# Side-chain swaps in a minibinder against an AlpA family regulator

The target was an AlpA family transcriptional regulator from *Acinetobacter*.

Target sequence: MNLPKYIQEKVITSAPASPEKIHICKTGKSAGQIRKFKAKPVRRGLLPITSKTLRLWVKQNKFPQPFSLNGLTVWESQTVLDWIEAHKHKASKNAK

Starting binder sequence: SDEFRNRLINLMIEIDADEYPTREALYNAVVRIVSKYVPLSPEEIYRYAKEAYKQYLIDYREYLEAEGEEGVEEVEEAEAEAEAEDQ

Predicted structure:
Amino acid sequence: MNLPKYIQEKVITSAPASPEKIHICKTGKSAGQIRKFKAKPVRRGLLPITSKTLRLWVKQNKFPQPFSLNGLTVWESQTVLDWIEAHKHKASKNAK
Amino acid sequence: SDEFRNRLINLMIEIDADEYPTREALYNAVVRIVSKYVPLSPEEIYRYAKEAYKQYLIDYREYLEAEGEEGVEEVEEAEAEAEAEDQ
């Protein structure tokens, strides 16, 4: 309920856990370098959707448009909350 | 140098660079840590951190794509922001 006035994508979307993995870089100045990327826990945002899905919804005008605030892409939190509430009452034909 | 850049990138992985609220916060954290171990000025370290961060994002995006992990779009946006900010 008490969110910052402006929120970024990570507050809205969710992500599955991922394991620790070793990656051998293939391109750029890092080609051939070994990176040990850390495990990440599950992240649960306001909606059970991925970043990919959110960006698709924004592109399709199915979700409120973000704006730039000092170089950051953000939404007003109340706009997102209002959208969520309105969508609870419009569940008939929307298969998401 | 290539060695120093790679050490900075690995440091960024270790300190969870993607969890910092701004690029500037990350760069300042790198300066604070690294200044204890190298004879470079804070300004020089900050400049190296900015360049290393761009390559960190490329490496991270490549990893996410290779493994089919989530977050590619977020990293691509961060790449664009880092390039635009540096201009």

All structures and binding outcomes here were predicted by a computer model, not measured.

## The central strands and the flanking helices

The first mutant, p.Ile9Phe, was a far poorer predicted binder than its parent, the starting design. Ile9, in binder helix 1, had rested against target Arg35. The model could not place the mutant reliably, so its contacts were unknown, though a rigid aromatic ring may have been too bulky for the site.

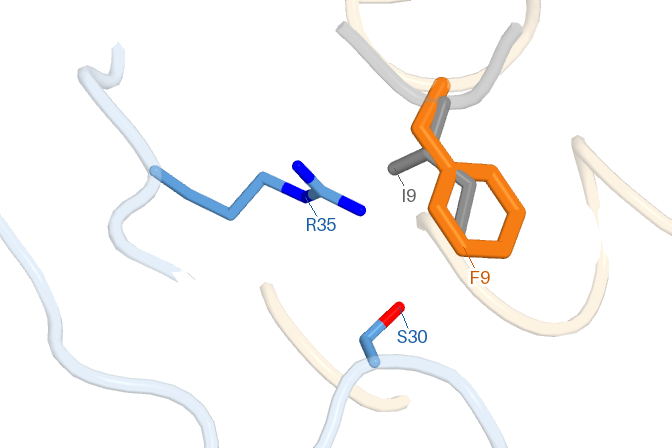
The p.Ile9Phe swap, with the old side chain in gray, the new one in orange, and target Ser30 and Arg35 in blue. Dashes in these pictures mark polar contacts in a single prediction; the text goes by what most predictions agree on, which may be fewer bonds.

With p.Glu77Leu, the modelled interaction was essentially unchanged, and the parent was retained. In binder helix 4, Glu77 had formed a salt bridge with target Arg55, whereas leucine lay against target Thr73. Binder Glu74 gained a salt bridge to target Arg43, while binder Glu19 lost its pairing with target Lys10 and Lys40. The gains and losses may have cancelled.

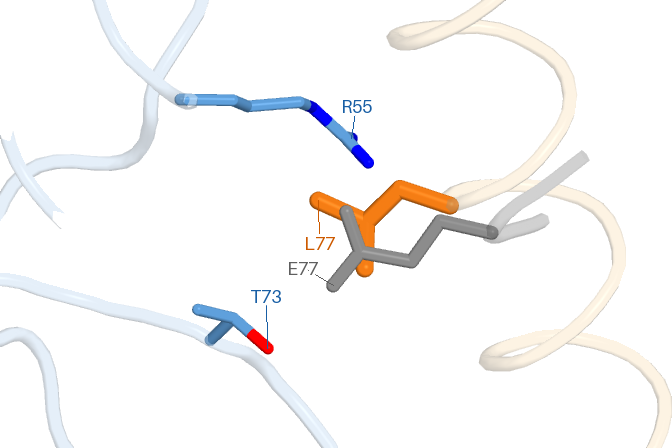
The p.Glu77Leu swap beside target Arg55 and Thr73.

The calculation strongly disfavored p.Asp59Tyr + p.Ala66Thr, both in binder helix 3. Asp59 had touched target Cys25, hydrogen-bonded to Ser30 and paired with Arg35, while Ala66 had only grazed target His23. No dependable complex emerged for the mutant. Replacing the well-connected carboxylate with a large neutral ring was the likelier cause, but neither swap was tested alone.

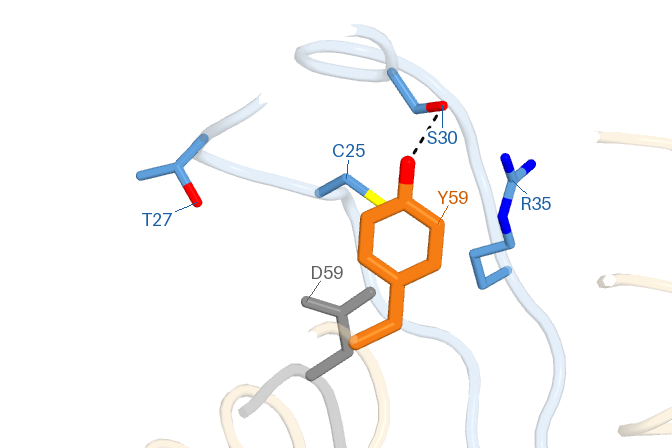
The p.Asp59Tyr swap among target Cys25, Thr27, Ser30 and Arg35.

The mutant p.Ile13Asp + p.Gln55Glu was predicted to bind more weakly than the parent. In helix 1, Ile13 had lain across target Arg35 and Phe37. Aspartate kept the Phe37 contact and hydrogen-bonded to the target backbone at Lys38, but left Arg35. In helix 3, residue 55 moved from target Ser30 to Lys29. Putting a charge against an aromatic ring may have cost more than the new bonding returned, although the swaps were not separated.

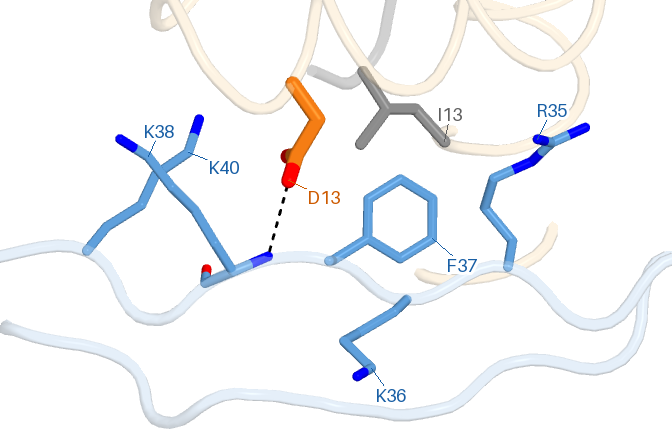
The p.Ile13Asp swap near target Arg35, Phe37 and Lys38.

By the score, p.Ile9Gln + p.Asp18Gln was far inferior. Gln9 replaced the nonpolar contact of isoleucine with hydrogen bonds to target Ser30 and Arg35. In the binder loop after helix 1, Asp18 had made a salt bridge to target Lys40 and a backbone hydrogen bond to target Lys10, whereas Gln18 scarcely reached Lys40. Either swap could have been responsible, and the new hydrogen bonds did not compensate.

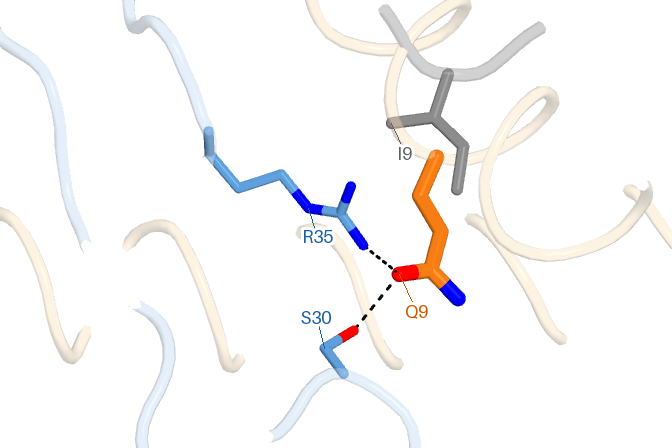
The p.Ile9Gln swap beside target Ser30 and Arg35.

The modelled interaction became much weaker with p.Glu70Lys + p.Glu73Arg. Glu70, in the binder loop before helix 4, had touched target Pro16, but lysine found no lasting partner. Glu73 had leaned on target Lys52, and arginine now put a positive charge beside that lysine. Repulsion from this basic target was a plausible explanation, although the share of each charge reversal was unknown.

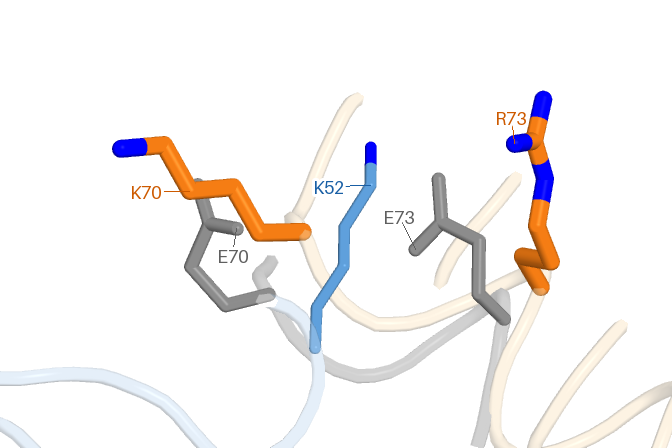
The p.Glu70Lys + p.Glu73Arg swaps and target Lys52, with the old binder overlaid on the new pose.

The swap p.Glu14Gln made no appreciable difference to predicted binding and was not kept. This helix 1 residue hydrogen-bonded to target Lys38 through its backbone both before and after. A main-chain bond does not require a particular side chain, which probably explained why the charge was dispensable.

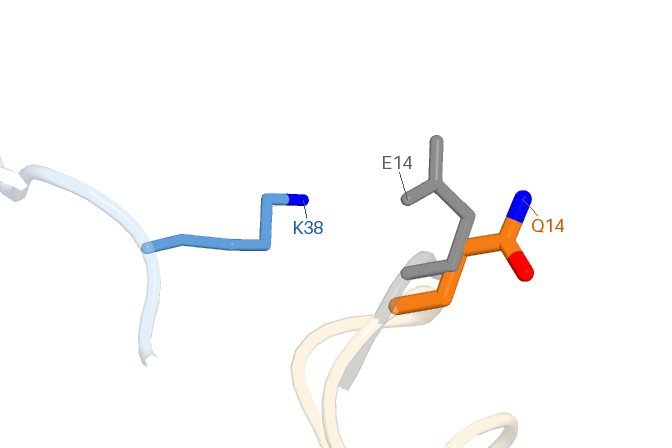
The p.Glu14Gln swap next to target Lys38.

The mutant p.Glu73Tyr was predicted to bind far more weakly. The helix 4 glutamate had contacted target Lys52, whereas tyrosine made no consistent contact, and binder Glu70 also left target Pro16. This single swap suggested that an acidic residue suited position 73 better than a bulky neutral ring.

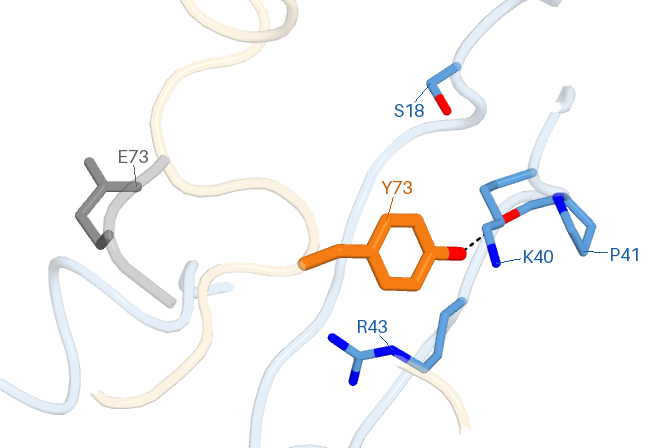
The p.Glu73Tyr swap with target Ser18, Lys40, Pro41 and Arg43, the old binder superimposed on the new pose.

The calculation rated p.Asn10Asp about level with the parent, which remained the starting design. In helix 1, the hydrogen bond from Asn10 to target Arg35 became a salt bridge. Binder Asp59 already paired with that arginine, so another carboxylate may have gained little beyond the cost of shedding its water.

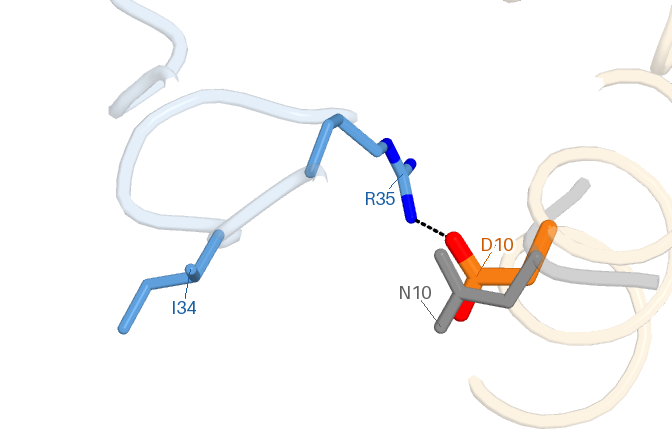
The p.Asn10Asp swap beside target Ile34 and Arg35.

## Binder helix 3 and the loop beyond it

The mutant p.Glu70Asp was a better predicted binder and became the new parent. Glu70 had touched target Pro16. Aspartate, shorter by a methylene group, instead settled against target Thr50 and Ser51 and hydrogen-bonded to the backbone of Ser51 and Lys52. These residues began a target helix, where exposed amide groups commonly welcome a carboxylate. This cap-like arrangement probably outweighed the contacts lost by binder Glu19, Glu73 and Glu74.

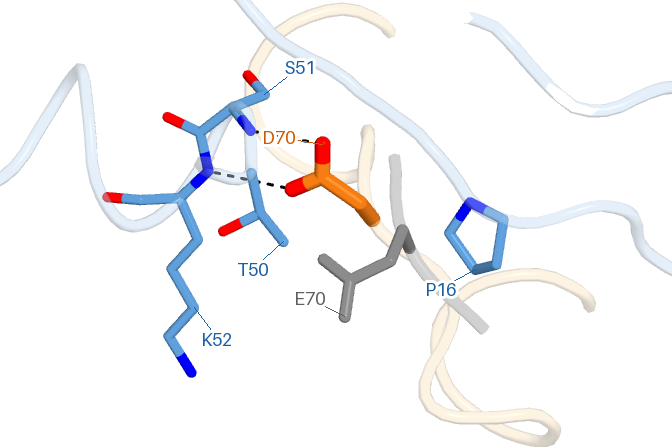
The p.Glu70Asp swap with target Pro16, Thr50, Ser51 and Lys52.

On the Asp70 parent, p.Tyr60Ile weakened the modelled interaction. Both side chains reached from helix 3 to target Phe37, but isoleucine may have covered that ring less well than tyrosine. Contacts also changed elsewhere: binder Asp16 lost its salt bridge to target Lys38, while binder Glu19 regained its link to target Lys10.

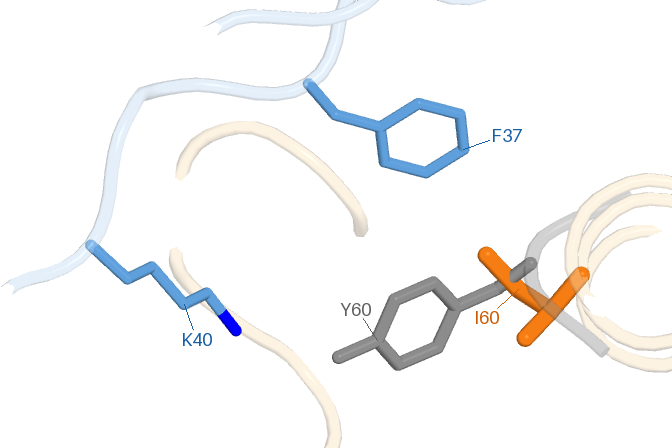
The p.Tyr60Ile swap near target Phe37 and Lys40.

The swap p.Glu67Leu was disfavored by the calculation. Glutamate and leucine both lay against target Lys21 from helix 3, so the contacts alone did not explain the result. Lost charge attraction was a reasonable inference, since Glu67 had formed a salt bridge with that lysine in the starting design.

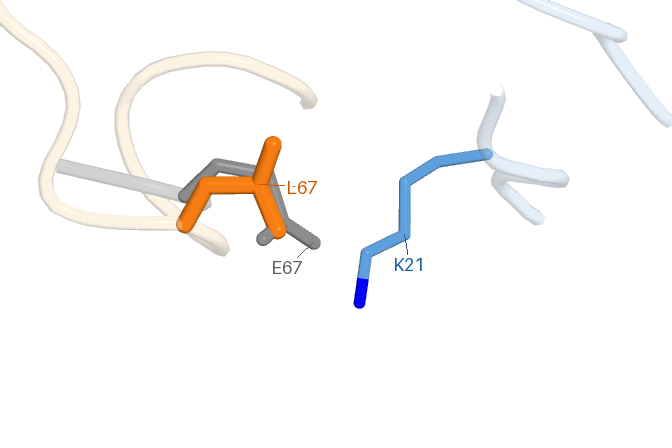
The p.Glu67Leu swap beside target Lys21.

## The target strands and their connecting loop

Predicted binding was much weaker for p.Ile13Trp. Tryptophan kept isoleucine's contacts with target Arg35 and Phe37 and added His23 and Lys36, but the binder shifted on the target. Binder Glu14 and Asp16 lost their bonds to target Lys38, and binder Asp18 its salt bridge to target Lys40. The large indole appeared to make room for itself at its neighbors' expense.

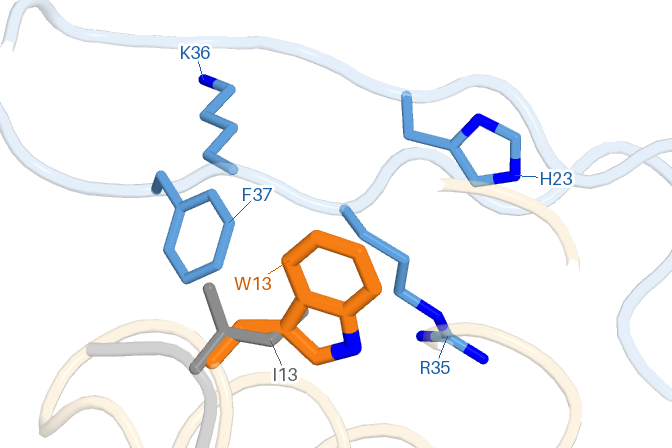
The p.Ile13Trp swap with target His23, Arg35, Lys36 and Phe37, the old binder overlaid on the new pose.

The mutant p.Glu62Asp was inferior by the score. From helix 3, Glu62 had stretched along target His23, Cys25 and Lys26, hydrogen-bonding to His23, Thr27 and the backbone of Lys26 and Thr27. Aspartate retained only a hydrogen bond to Thr27. Because the charge was unchanged, reach was probably what mattered: the shortening that suited position 70 seemed to pull this carboxylate from its partners.

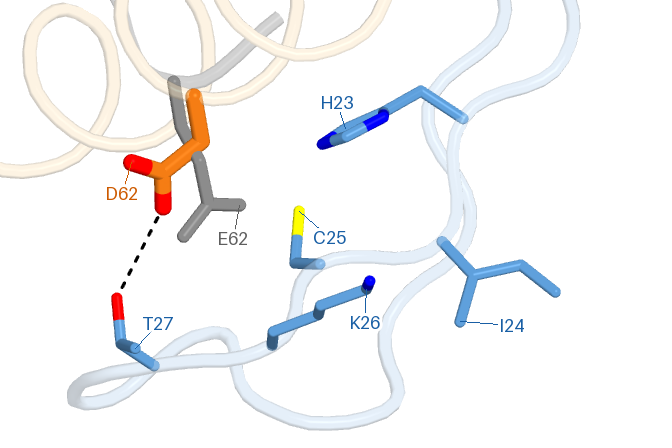
The p.Glu62Asp swap along target His23 through Thr27.

A far poorer predicted binder resulted from p.Ile9Trp. Tryptophan contacted target Lys29 instead of Arg35, while binder Arg5 lost its contact with Lys29 and binder Asn6 let go of target Gln33 and Arg35. New salt bridges elsewhere did not compensate. Together with the phenylalanine and glutamine mutants, this suggested that position 9 needed a compact, nonpolar side chain.

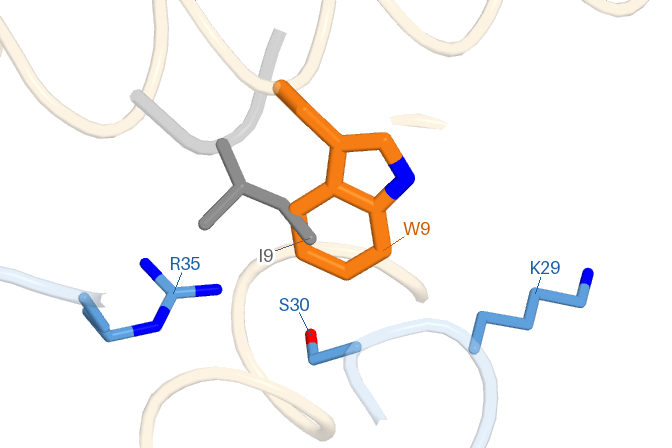
The p.Ile9Trp swap among target Lys29, Ser30 and Arg35.

With p.Asn6Gln, the modelled interaction grew weaker. The longer helix 1 amide still touched target Gln33 and hydrogen-bonded to Arg35, and it added a bond to the target backbone at Lys29. Binder Gln55 lost its own contact with Lys29, but this small exchange did not clearly account for the decline.

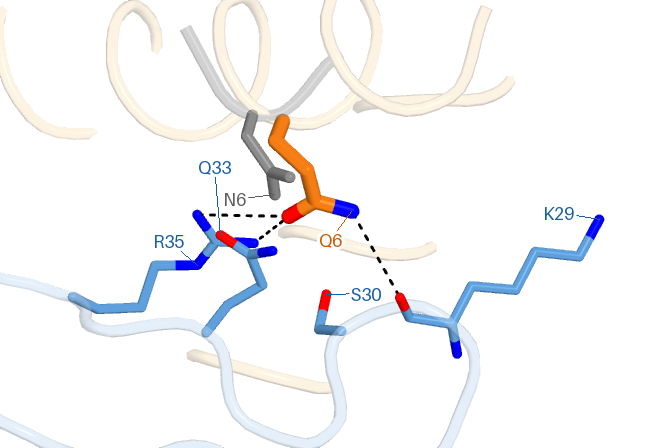
The p.Asn6Gln swap with target Lys29, Ser30, Gln33 and Arg35.

## The nonpolar center and the acidic rim

The mutant p.Ile13Leu + p.Glu69Tyr was predicted to bind more tightly, and both swaps joined Asp70 in the parent. Leucine preserved the contacts with target Arg35 and Phe37, without aspartate's charge or tryptophan's bulk. In the binder loop after helix 3, Glu69 had only brushed target Ser18, whereas tyrosine rested against it. A better fit at position 13, added surface at position 69, or both could have produced the gain.

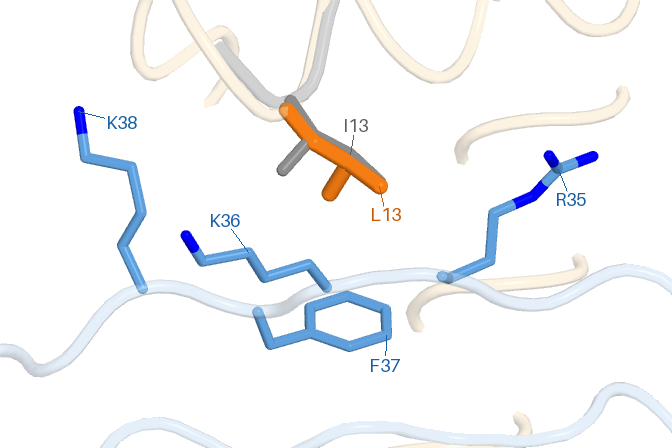
The p.Ile13Leu swap beside target Arg35, Lys36, Phe37 and Lys38.

Made on this parent, p.Glu73Tyr was strongly disfavored by the calculation. Glu73 had been at the very edge of contact with target Lys52 and Arg55. Tyrosine lay against Arg55, but binder Asp70 no longer nestled against target Ser51. Every mutant lacking Glu73 had fared much worse, suggesting that its charge helped near these basic residues even without close contact.

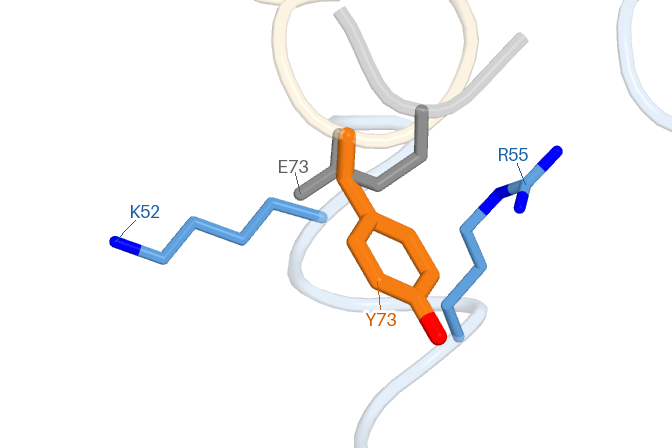
The p.Glu73Tyr swap near target Lys52 and Arg55.

The combination p.Glu62Leu + p.Glu74Val was far inferior by the score. Leucine could not reproduce the hydrogen bonds of Glu62 to target Lys26 and Thr27, and only skimmed Thr27. In helix 4, valine removed the like-charge encounter between binder Glu74 and target Glu9 but found no stable partner. The earlier p.Glu62Asp result pointed toward position 62, without excluding a cost from Val74.

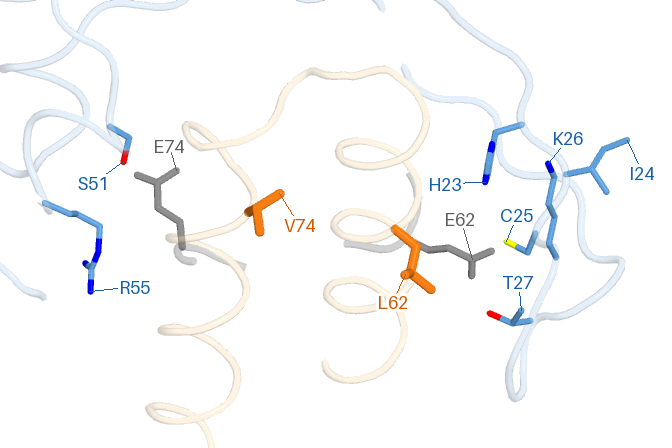
The p.Glu62Leu + p.Glu74Val swaps with target His23 through Thr27, Ser51 and Arg55.

## The interface as a whole

The best design overall carried p.Ile13Leu + p.Glu69Tyr + p.Glu70Asp. It was a far better predicted binder than the starting design, and its interface was modelled with confidence.

Final binder sequence: SDEFRNRLINLMLEIDADEYPTREALYNAVVRIVSKYVPLSPEEIYRYAKEAYKQYLIDYREYLEAEGYDGVEEVEEAEAEAEAEDQ

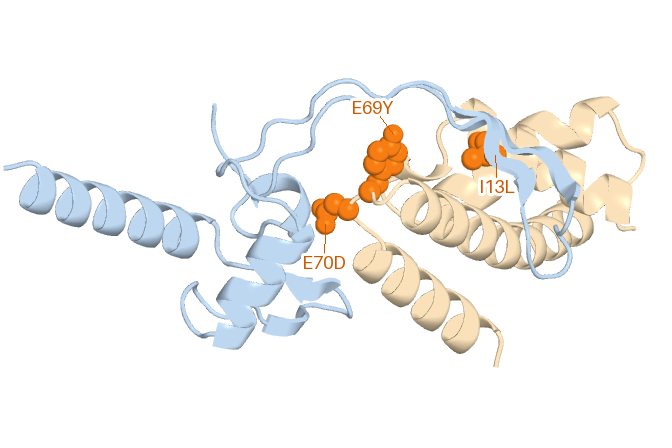
The whole final complex, with the target in pale blue, the binder in pale orange and the side chains changed from the start as orange spheres.

At the center, the predictions favored medium-sized aliphatic side chains over target Arg35 and Phe37: isoleucine at binder position 9 and leucine or isoleucine at 13. Beside them, aromatic Tyr60 was preferred to isoleucine. Binder Tyr63 also covered target Lys21, His23 and Phe37, but was never varied.

Around this center, the predictions favored well-placed carboxylates. Binder position 62 called for glutamate's reach toward target His23 through Thr27, whereas position 70 did better with the shorter aspartate at the target backbone of Ser51 and Lys52, the only gain traced to a single swap. The results also supported keeping binder Asn6, Glu67, Glu73 and probably Asp59. Tyrosine at 69, against target Ser18, was favored in combination with Leu13. Binder positions 10, 14 and 77 tolerated the swaps tried there without benefit.

The changes to avoid, according to the predictions, were large rings at positions 9 and 13, loss of the acid at 67 or 73, and a shorter side chain at 62. Double mutants also cast doubt on polar residues at 9 and 13 and on positive charges at 70 and 73. An added hydrogen bond or salt bridge did not by itself promise tighter predicted binding; length, shape and charge apparently had to suit the site together.